A nanobody against a DUF1653 domain-containing protein

The surface covered by the nanobody was made of a few short stretches of strand and the loops beside them, with hydrophobic side chains, charged groups and exposed backbone lying close together. It belonged to a DUF1653 domain-containing protein from Candidatus Woesebacteria. All structures here were computed, and every effect on binding is a prediction drawn from them, not a measurement.

Target sequence: MDHSTKKLDQQIAQAIQKVDIGGVYYHYKNSEKFYVVESVGFLEATEEVCVVYRALYDKGIVWVRTLENFIEKIGDTSRFVKVS

Starting nanobody: EVQLVESGGGLVQPGGSLRLSCAASGRTSSIKAMGWYRQAPGKGRELVAGIIPSIDLTGYADSVKGRFTISRDNAKNTLYLQMNSLRPEDTAVYYCAFGRRKGLYGSEEFYDYWGQGTLVTVSS

Predicted starting complex, target first:
């Protein structure tokens, strides 16, 4: 799987240009609830790049979305908007 | 290896103000969350206010919004809680807490280090 390792490394390099690990974001539908991106990785079954993020409220539930879904533009905004 | 010491508690009349301080010492460079909790007699410990220091993002419990302000002084490694328009319901032991993972409000699990507390009494 030498080609898939090189492909996966390239996908990670591209992902960290699009999302900040350690960055704080909110979902466009609720700007009062915040999340921190903890890491990026792959869904093993499909090798899709995913964003792992954690709620900064309540019990701190960890969520996962594909990178494409996380960064998707919704009209004039992004699905997740970075705080500062 | 972070030590926290609260100060500034005391007796105050309803409507009064107090400023709490939390002096931090030790290895504070890894701290990513800071907050104030309080525990009234016979009650559980509850969030008052939190801050993520890297971006100065603050959060408050609904019961204190507009009355309390969390802030900090980076040069002194000190966290503050300015408490205005105090009510008898604000009577509690106030704790500062520091965490190595980002957290803002809700879970105490966001915080790794806790002070011993400072008593605030709001009474006529």
């Amino acid at each position: 799987m030498d080609h898939s390792t090189k492909k996966l490394d390239q996908q990670i390099a591209q992902a960290i240009q699009k999302v900040d690990i350690g960055g704080v974001y909110y979902h466009y539908k609720n700007s009062e609830k915040f999340y921190v991106v903890e890491s990026v990785g792959f869904l093993e079954a499909t090798e899709e790049v995913c964003v792992v993020y954690r709620a900064l409220y309540d019990k701190g539930i960890v969520w996962v979305r594909t990178l494409e879904n996380f960064i998707e533009k919704i009209g004039d905004t992004s699905r997740f908007v970075k705080v500062s | 290896e972070v030590q926290l010491v609260e100060s500034g508690g005391g007796l105050v009349q309803p409507g009064g103000s107090l400023r709490l301080s939390c002096a931090a010492s030790g290895r504070t460079s890894s701290i990513k969350a800071m907050g104030w909790y309080r525990q009234a007699p016979g009650k559980g410990r509850e969030l008052v206010a939190g801050i993520i220091p890297s971006i100065d993002l603050t959060g408050y419990a609904d019961s204190v919004k507009g009355r309390f302000t969390i802030s900090r002084d980076n040069a002194k490694n000190t966290l503050y809680l300015q408490m205005n328009s105090l009510r008898p319901e604000d009577t509690a032991v106030y704790y500062c807490a520091f965490g190595r993972r980002k957290g803002l409000y809700g879970s105490e699990e966001f915080y790794d280090y806790w002070g011993q507390g400072t008593l605030v009494t709001v009474s006529s």

Residues are numbered sequentially along each chain, without an antibody numbering scheme. At the start, the nanobody's CDR3 loop ran along the target from Arg54 to Gly60, making several backbone hydrogen bonds, while CDR2 lay against the target's Val24 and Phe34. Each mutant was made from the working design, the best obtained up to that point, and compared with it.

The first mutant combined Ile55 to Val in CDR2 with Ser107 to Asn in CDR3, and was predicted to bind much more weakly. Ile55 had rested on the target's Val24, while Ser107 had shared a backbone hydrogen bond with the target's Asp58 and lain against its Lys59. The mutant could not be placed reliably on the target, and the effects of the two swaps could not be separated.

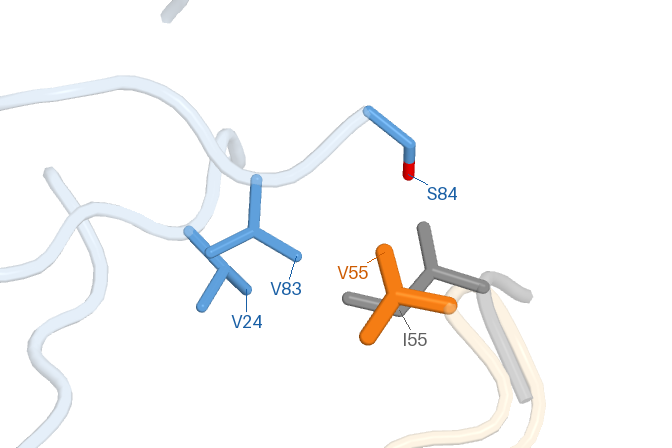
Ile55 to Val near the target's Val24, Val83 and Ser84, with the old side chain gray, the new one orange and target residues blue. Each close-up shows one of several predicted models, with close polar atoms joined by dashes; the discussion ignores those that don't recur across predictions.

Changing Arg101 to Ser in CDR3 weakened predicted binding and left the binding mode uncertain. The arginine had formed a salt bridge with the target's Glu38 and leaned on its Arg54, despite their like charges. Serine has neither the reach nor the charge to replace it, so the lost contacts may have outweighed any relief from repulsion.

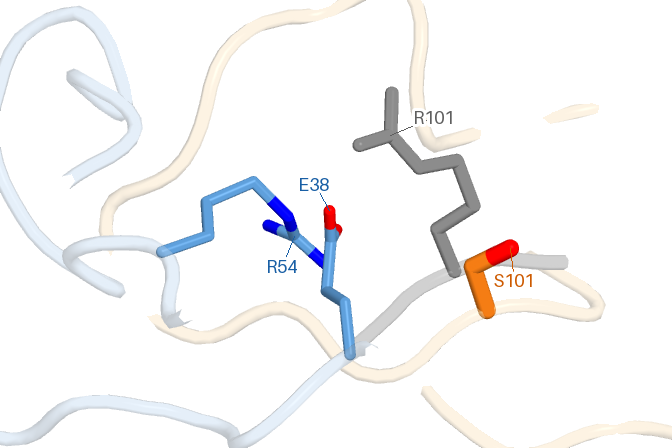
Arg101 to Ser, with the target's Glu38 and Arg54.

With Gly103 to Phe and Glu109 to Asp, both in CDR3, the nanobody was predicted to bind much more tightly. Gly103 had only grazed the target's Leu56, whereas the new ring lay against both Leu56 and Tyr57. The binder's Phe110 gave up those two partners and settled against the target's Arg54 and Lys59, still touching Gly60. Position 109 made no lasting contact with either side chain. Covering hydrophobic surface with Phe103 was thus the likelier source of the gain, although neither swap was tried alone. Both were carried into the working design.

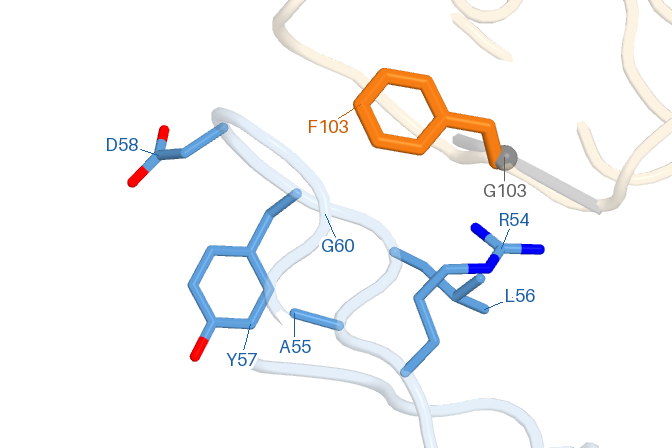
Gly103 to Phe beside the target's Leu56 and Tyr57.

Tyr105 to Arg gave a mutant predicted to bind far more weakly, with no dependable model of the complex. This CDR3 tyrosine had touched the target's Tyr57 and made backbone hydrogen bonds with its Leu56 and Asp58. Arginine has the same backbone groups, which suggested that the side chain helped to hold this part of the loop in place.

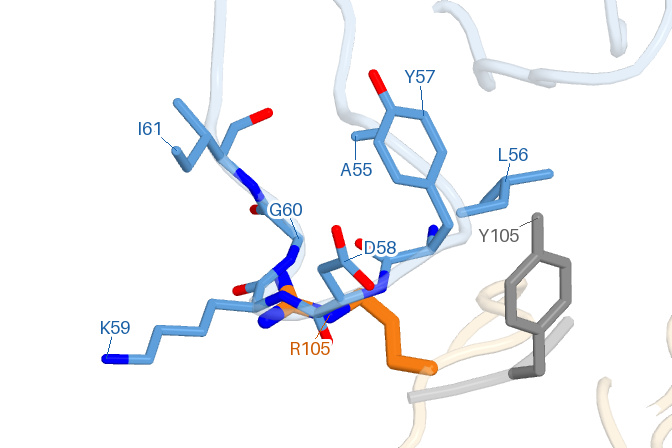
Tyr105 to Arg, laid onto the earlier design's pose, with the target's Leu56, Tyr57 and Asp58.

When Phe103 was changed to Lys, predicted binding weakened sharply. The ring had covered the target's Leu56 and Tyr57, and no convincing arrangement emerged without it. A flexible chain with a charged tip was probably a poor substitute for a broad, flat surface on this hydrophobic patch.

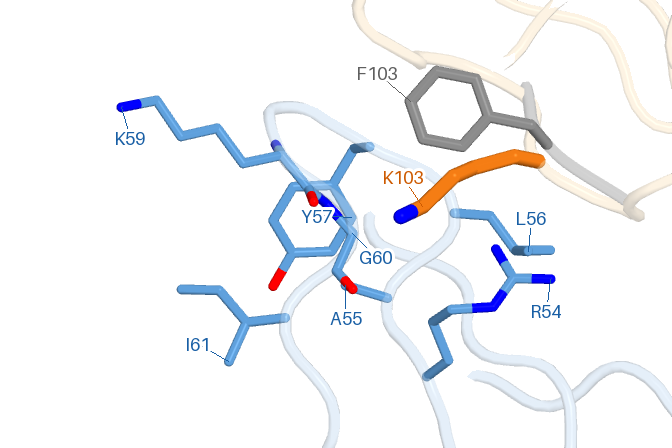
Phe103 to Lys, superimposed on the earlier design's pose, near the target's Leu56 and Tyr57.

The neighboring swap, Leu104 to Arg, was also predicted to make binding much weaker, and the nanobody's position became uncertain. Leu104 had contacted the target's Phe34 and Leu56 while pairing its backbone with that of Leu56. Bringing a charged group between these nonpolar side chains would plausibly cost it water without supplying a partner.

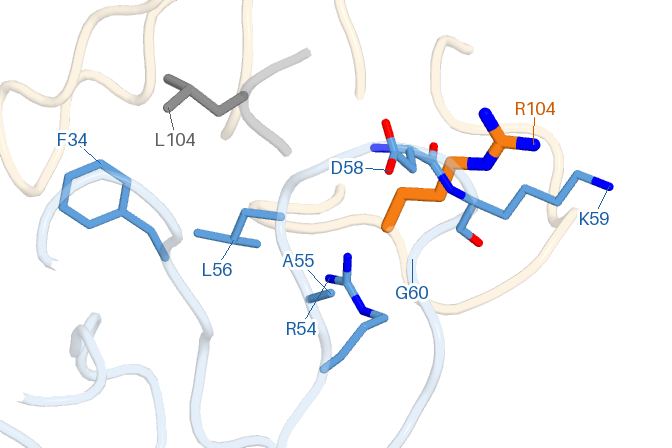
Leu104 to Arg, overlaid on the earlier design's pose, with the target's Phe34 and Leu56.

For Tyr105 to Phe, the prediction was much weaker binding, without a trustworthy docked structure. Only a hydroxyl had been removed, and phenylalanine could in principle keep both the contact with the target's Tyr57 and the backbone bonds. The working design's contacts did not explain the loss, but an aromatic ring alone appeared insufficient here.

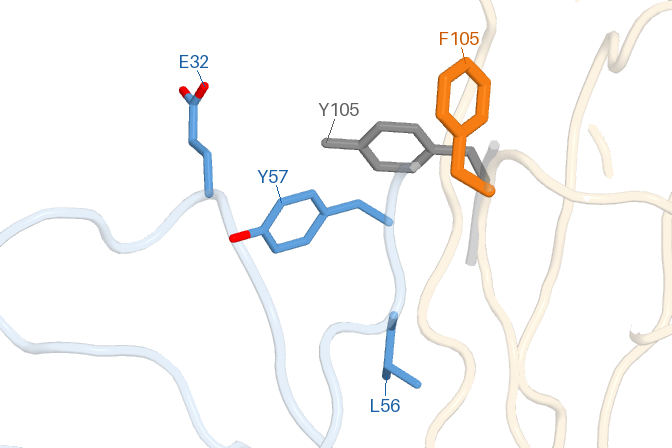
Tyr105 to Phe, with the target's Glu32, Leu56 and Tyr57.

Ile55 to Leu left predicted binding essentially unchanged. Leucine met the target's Val24 as isoleucine had, suggesting that this CDR2 contact was indifferent to where a side chain of that size branched. The working design kept Ile55.

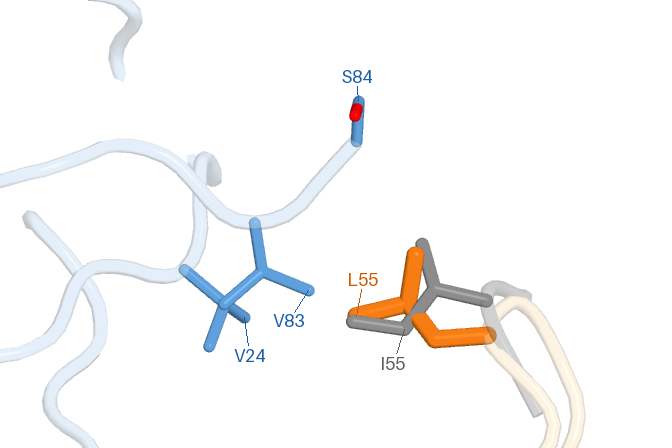
Ile55 to Leu near the target's Val24, Val83 and Ser84.

A mutant carrying Leu104 to Pro and Phe110 to Arg was predicted to bind far more weakly and found no well-defined position. Proline lacks the amide hydrogen with which a backbone donates a hydrogen bond, and could have disturbed the pairing with the target's Leu56. Arginine put a positive charge where Phe110 had met the target's Arg54 and Lys59. Either might have been enough.

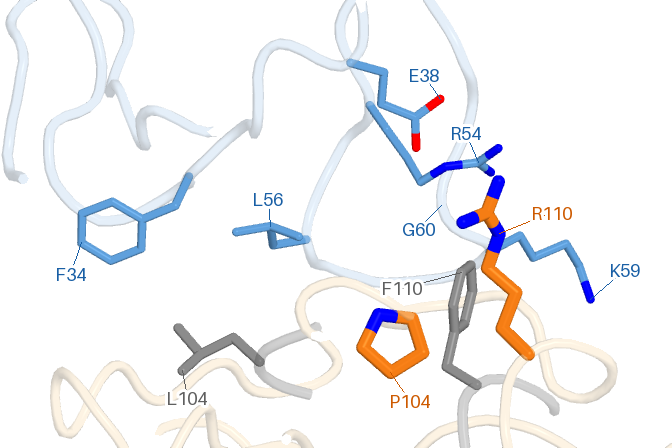
Leu104 to Pro and Phe110 to Arg, with the target's Phe34, Arg54, Leu56 and Lys59.

On its own, Phe110 to Arg weakened predicted binding greatly, again with no reliable complex, so the proline was not needed for a large loss. A phenyl ring can lie along the hydrocarbon portions of the target's Arg54 and Lys59 and over its Gly60. Arginine gave up that ring and probably added repulsion.

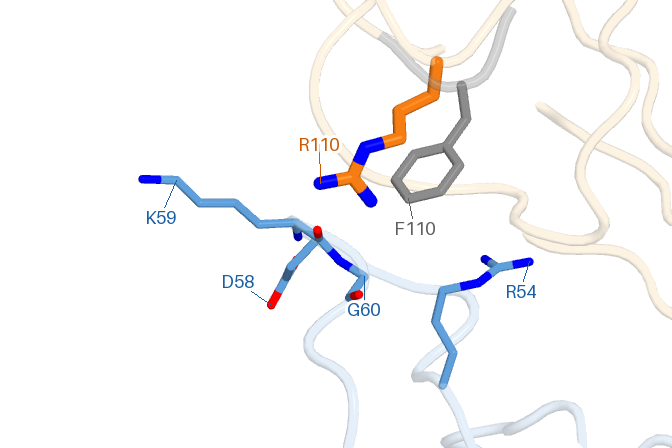
Phe110 to Arg, set onto the earlier design's pose, near the target's Arg54, Lys59 and Gly60.

Together, Lys102 to Arg and Phe103 to Tyr were predicted to bind more weakly. Arg102 kept the lysine's hydrogen bonds to the target's Gly22 backbone and to its Arg54, and pressed against Gly22 as well. Tyr103 still covered the target's Leu56 and Tyr57, and also touched Asp58 and bonded to its backbone. The binder's Ser107 lost its own bond to Asp58, while Lys65 in the framework gained a salt bridge with the target's Glu32. The added contacts did not account for the decline.

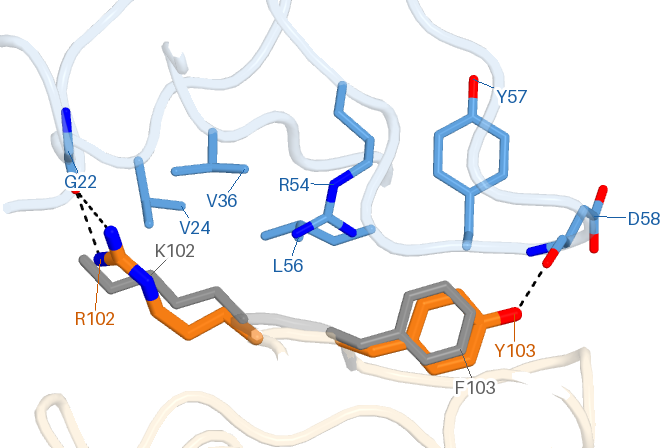
Lys102 to Arg and Phe103 to Tyr, with the target's Gly22, Arg54, Leu56, Tyr57 and Asp58.

Phe103 to Tyr alone was predicted to bind about as well as the working design, and was not kept. The ring stayed on the target's Leu56 and Tyr57, and a hydrogen bond to the Asp58 backbone again appeared as the binder's Ser107 lost one, perhaps an even trade. This pointed to Arg102, alone or in combination, as the cause of the preceding loss.

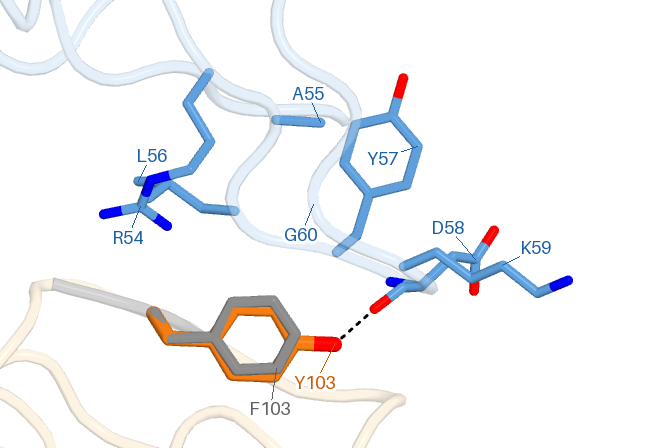
Phe103 to Tyr beside the target's Leu56, Tyr57 and Asp58.

Much weaker binding was predicted for Phe110 to His, whose placement on the target was unresolved. Histidine is aromatic, but smaller and more polar than phenylalanine, and it may have been less suited to covering the target's Arg54, Lys59 and Gly60.

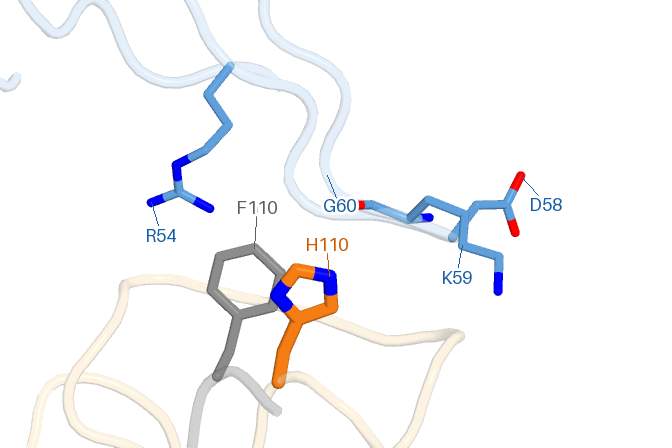
Phe110 to His, with the target's Arg54, Lys59 and Gly60.

After the swap of Lys102 to Ile, the nanobody was predicted to bind more tightly. The lysine's hydrogen bond to the target's Gly22 backbone was lost, but isoleucine nestled against the target's Val36 and Leu56 and kept the backbone bond to Arg54. Burying nonpolar surface seemed to be worth more than the polar contact, and removing a positive charge near Arg54 may also have helped. Ile102 joined Phe103 and Asp109 in the working design.

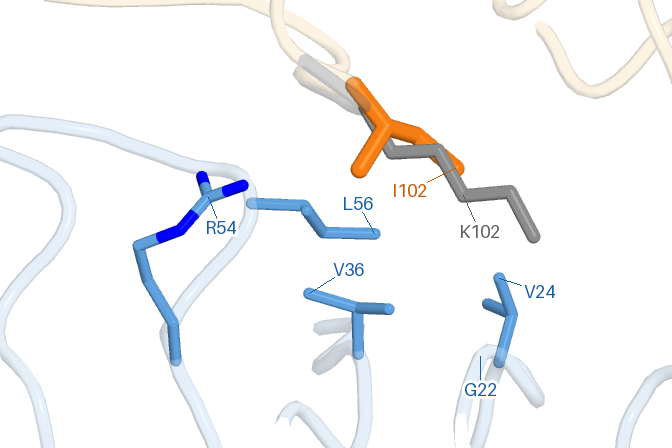
Lys102 to Ile among the target's Gly22, Val36, Arg54 and Leu56.

Pairing Ser107 to Thr with Phe110 to Leu brought a large drop in predicted binding. Thr107 retained the backbone bond with the target's Asp58 and added a further hydrogen bond and close contact there. Leu110 reached only the target's Lys59, leaving Arg54 and Gly60. The binder's Phe103 moved from the target's Tyr57 toward Gly60, and its Leu104 lost side-chain contact with the target's Leu56. The loop seemed to fit less well overall, though neither swap could be singled out.

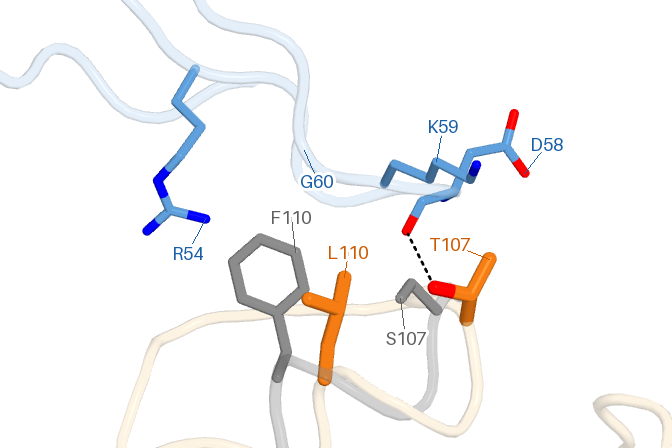
Ser107 to Thr and Phe110 to Leu, with the target's Arg54, Asp58, Lys59 and Gly60.

The single swap Phe110 to Ile was likewise predicted to bind much more weakly. Isoleucine held none of the ring's contacts with the target's Arg54, Lys59 and Gly60, and a new contact between the binder's Arg101 and Arg54 did not compensate. Hydrophobicity apparently needed the reach and flat shape of a ring at this site.

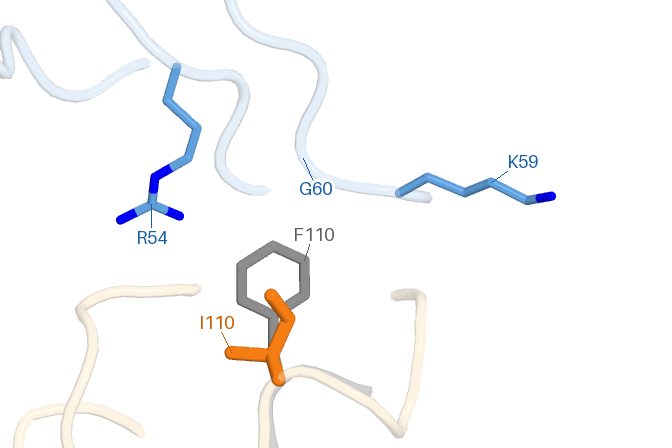
Phe110 to Ile near the target's Arg54, Lys59 and Gly60.

Ile102 to Leu, made with Gly106 to Asn, weakened predicted binding severely and yielded no credible complex. Ile102 had fitted against the target's Val36 and Leu56, while Gly106 had only brushed its Asp58. Leucine's different branching may have spoiled the fit, or the loop may have needed glycine's conformational freedom; the pair could not distinguish these.

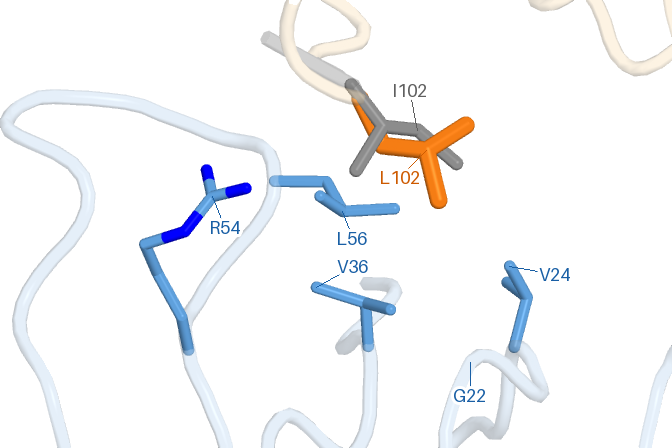
Ile102 to Leu, with the target's Val36, Arg54 and Leu56.

The combination of Ile102 to Tyr and Phe110 to Tyr was predicted to bind far more weakly. Tyr102 kept the contact with the target's Val36 and the backbone bond to Arg54, but lost Leu56. Tyr110 stayed on the target's Arg54 and Gly60 and bonded to the backbone of Lys59 and Gly60, but no longer lay against Lys59. The new hydrogen bonds seemingly failed to repay the lost packing, with the share of each swap unknown.

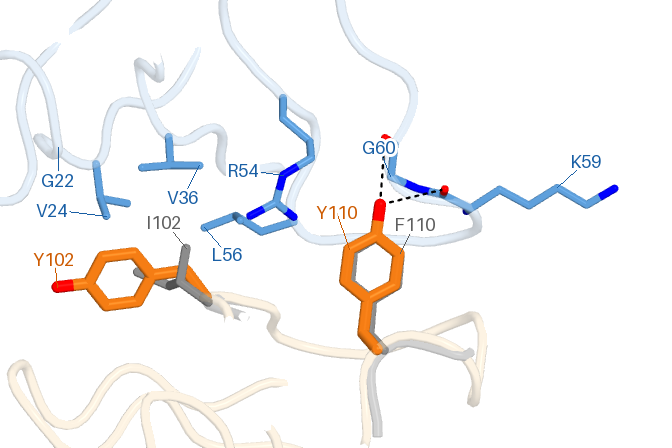
Ile102 to Tyr and Phe110 to Tyr, with the target's Val36, Arg54, Leu56, Lys59 and Gly60.

Leu57 to Ala in CDR2 made no appreciable difference to predicted binding. Alanine still touched the target's Phe34, although the binder's Ile55 came away from the target's Val24. These CDR2 side-chain contacts therefore seemed to contribute little, and the working design kept Leu57.

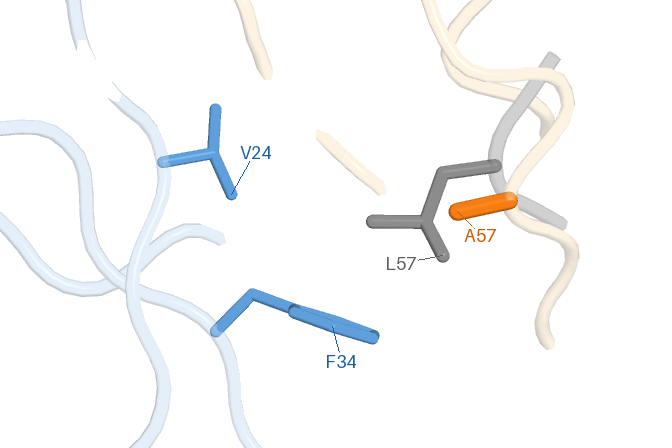
Leu57 to Ala, with the target's Val24 and Phe34.

The best design overall carried Lys102 to Ile, Gly103 to Phe and Glu109 to Asp. It was predicted to bind much more tightly than the starting nanobody, and its interface was modeled with confidence.

Final nanobody: EVQLVESGGGLVQPGGSLRLSCAASGRTSSIKAMGWYRQAPGKGRELVAGIIPSIDLTGYADSVKGRFTISRDNAKNTLYLQMNSLRPEDTAVYYCAFGRRIFLYGSEDFYDYWGQGTLVTVSS

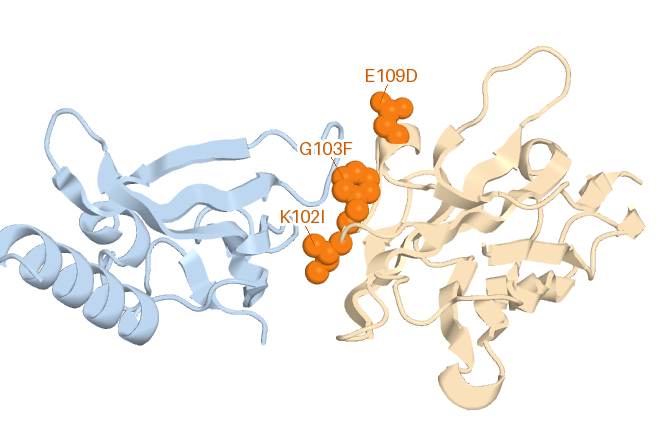
The whole final complex, with the target pale blue, the binder pale orange and the side chains that differ from the start as orange spheres.

The predictions favored a CDR3 that paired its backbone with the target's Arg54, Leu56 and Asp58 while surrounding Leu56 with hydrophobic side chains. On the binder, that meant isoleucine at 102 against the target's Val36, phenylalanine or tyrosine at 103 over its Tyr57, and leucine at 104 against its Phe34. They also favored keeping tyrosine at 105, phenylalanine at 110 across the target's Arg54, Lys59 and Gly60, and, on the evidence of the starting design, arginine at 101. CDR2 was more forgiving, accepting leucine at 55 or alanine at 57.

The models argued against positive charge at binder positions 102 to 105 and 110, against removing the Tyr105 hydroxyl, and against replacing Phe110 with a smaller ring or an aliphatic chain. No mutant that added hydrogen bonds improved predicted binding; the gains came where hydrophobic surface on the target was more fully covered.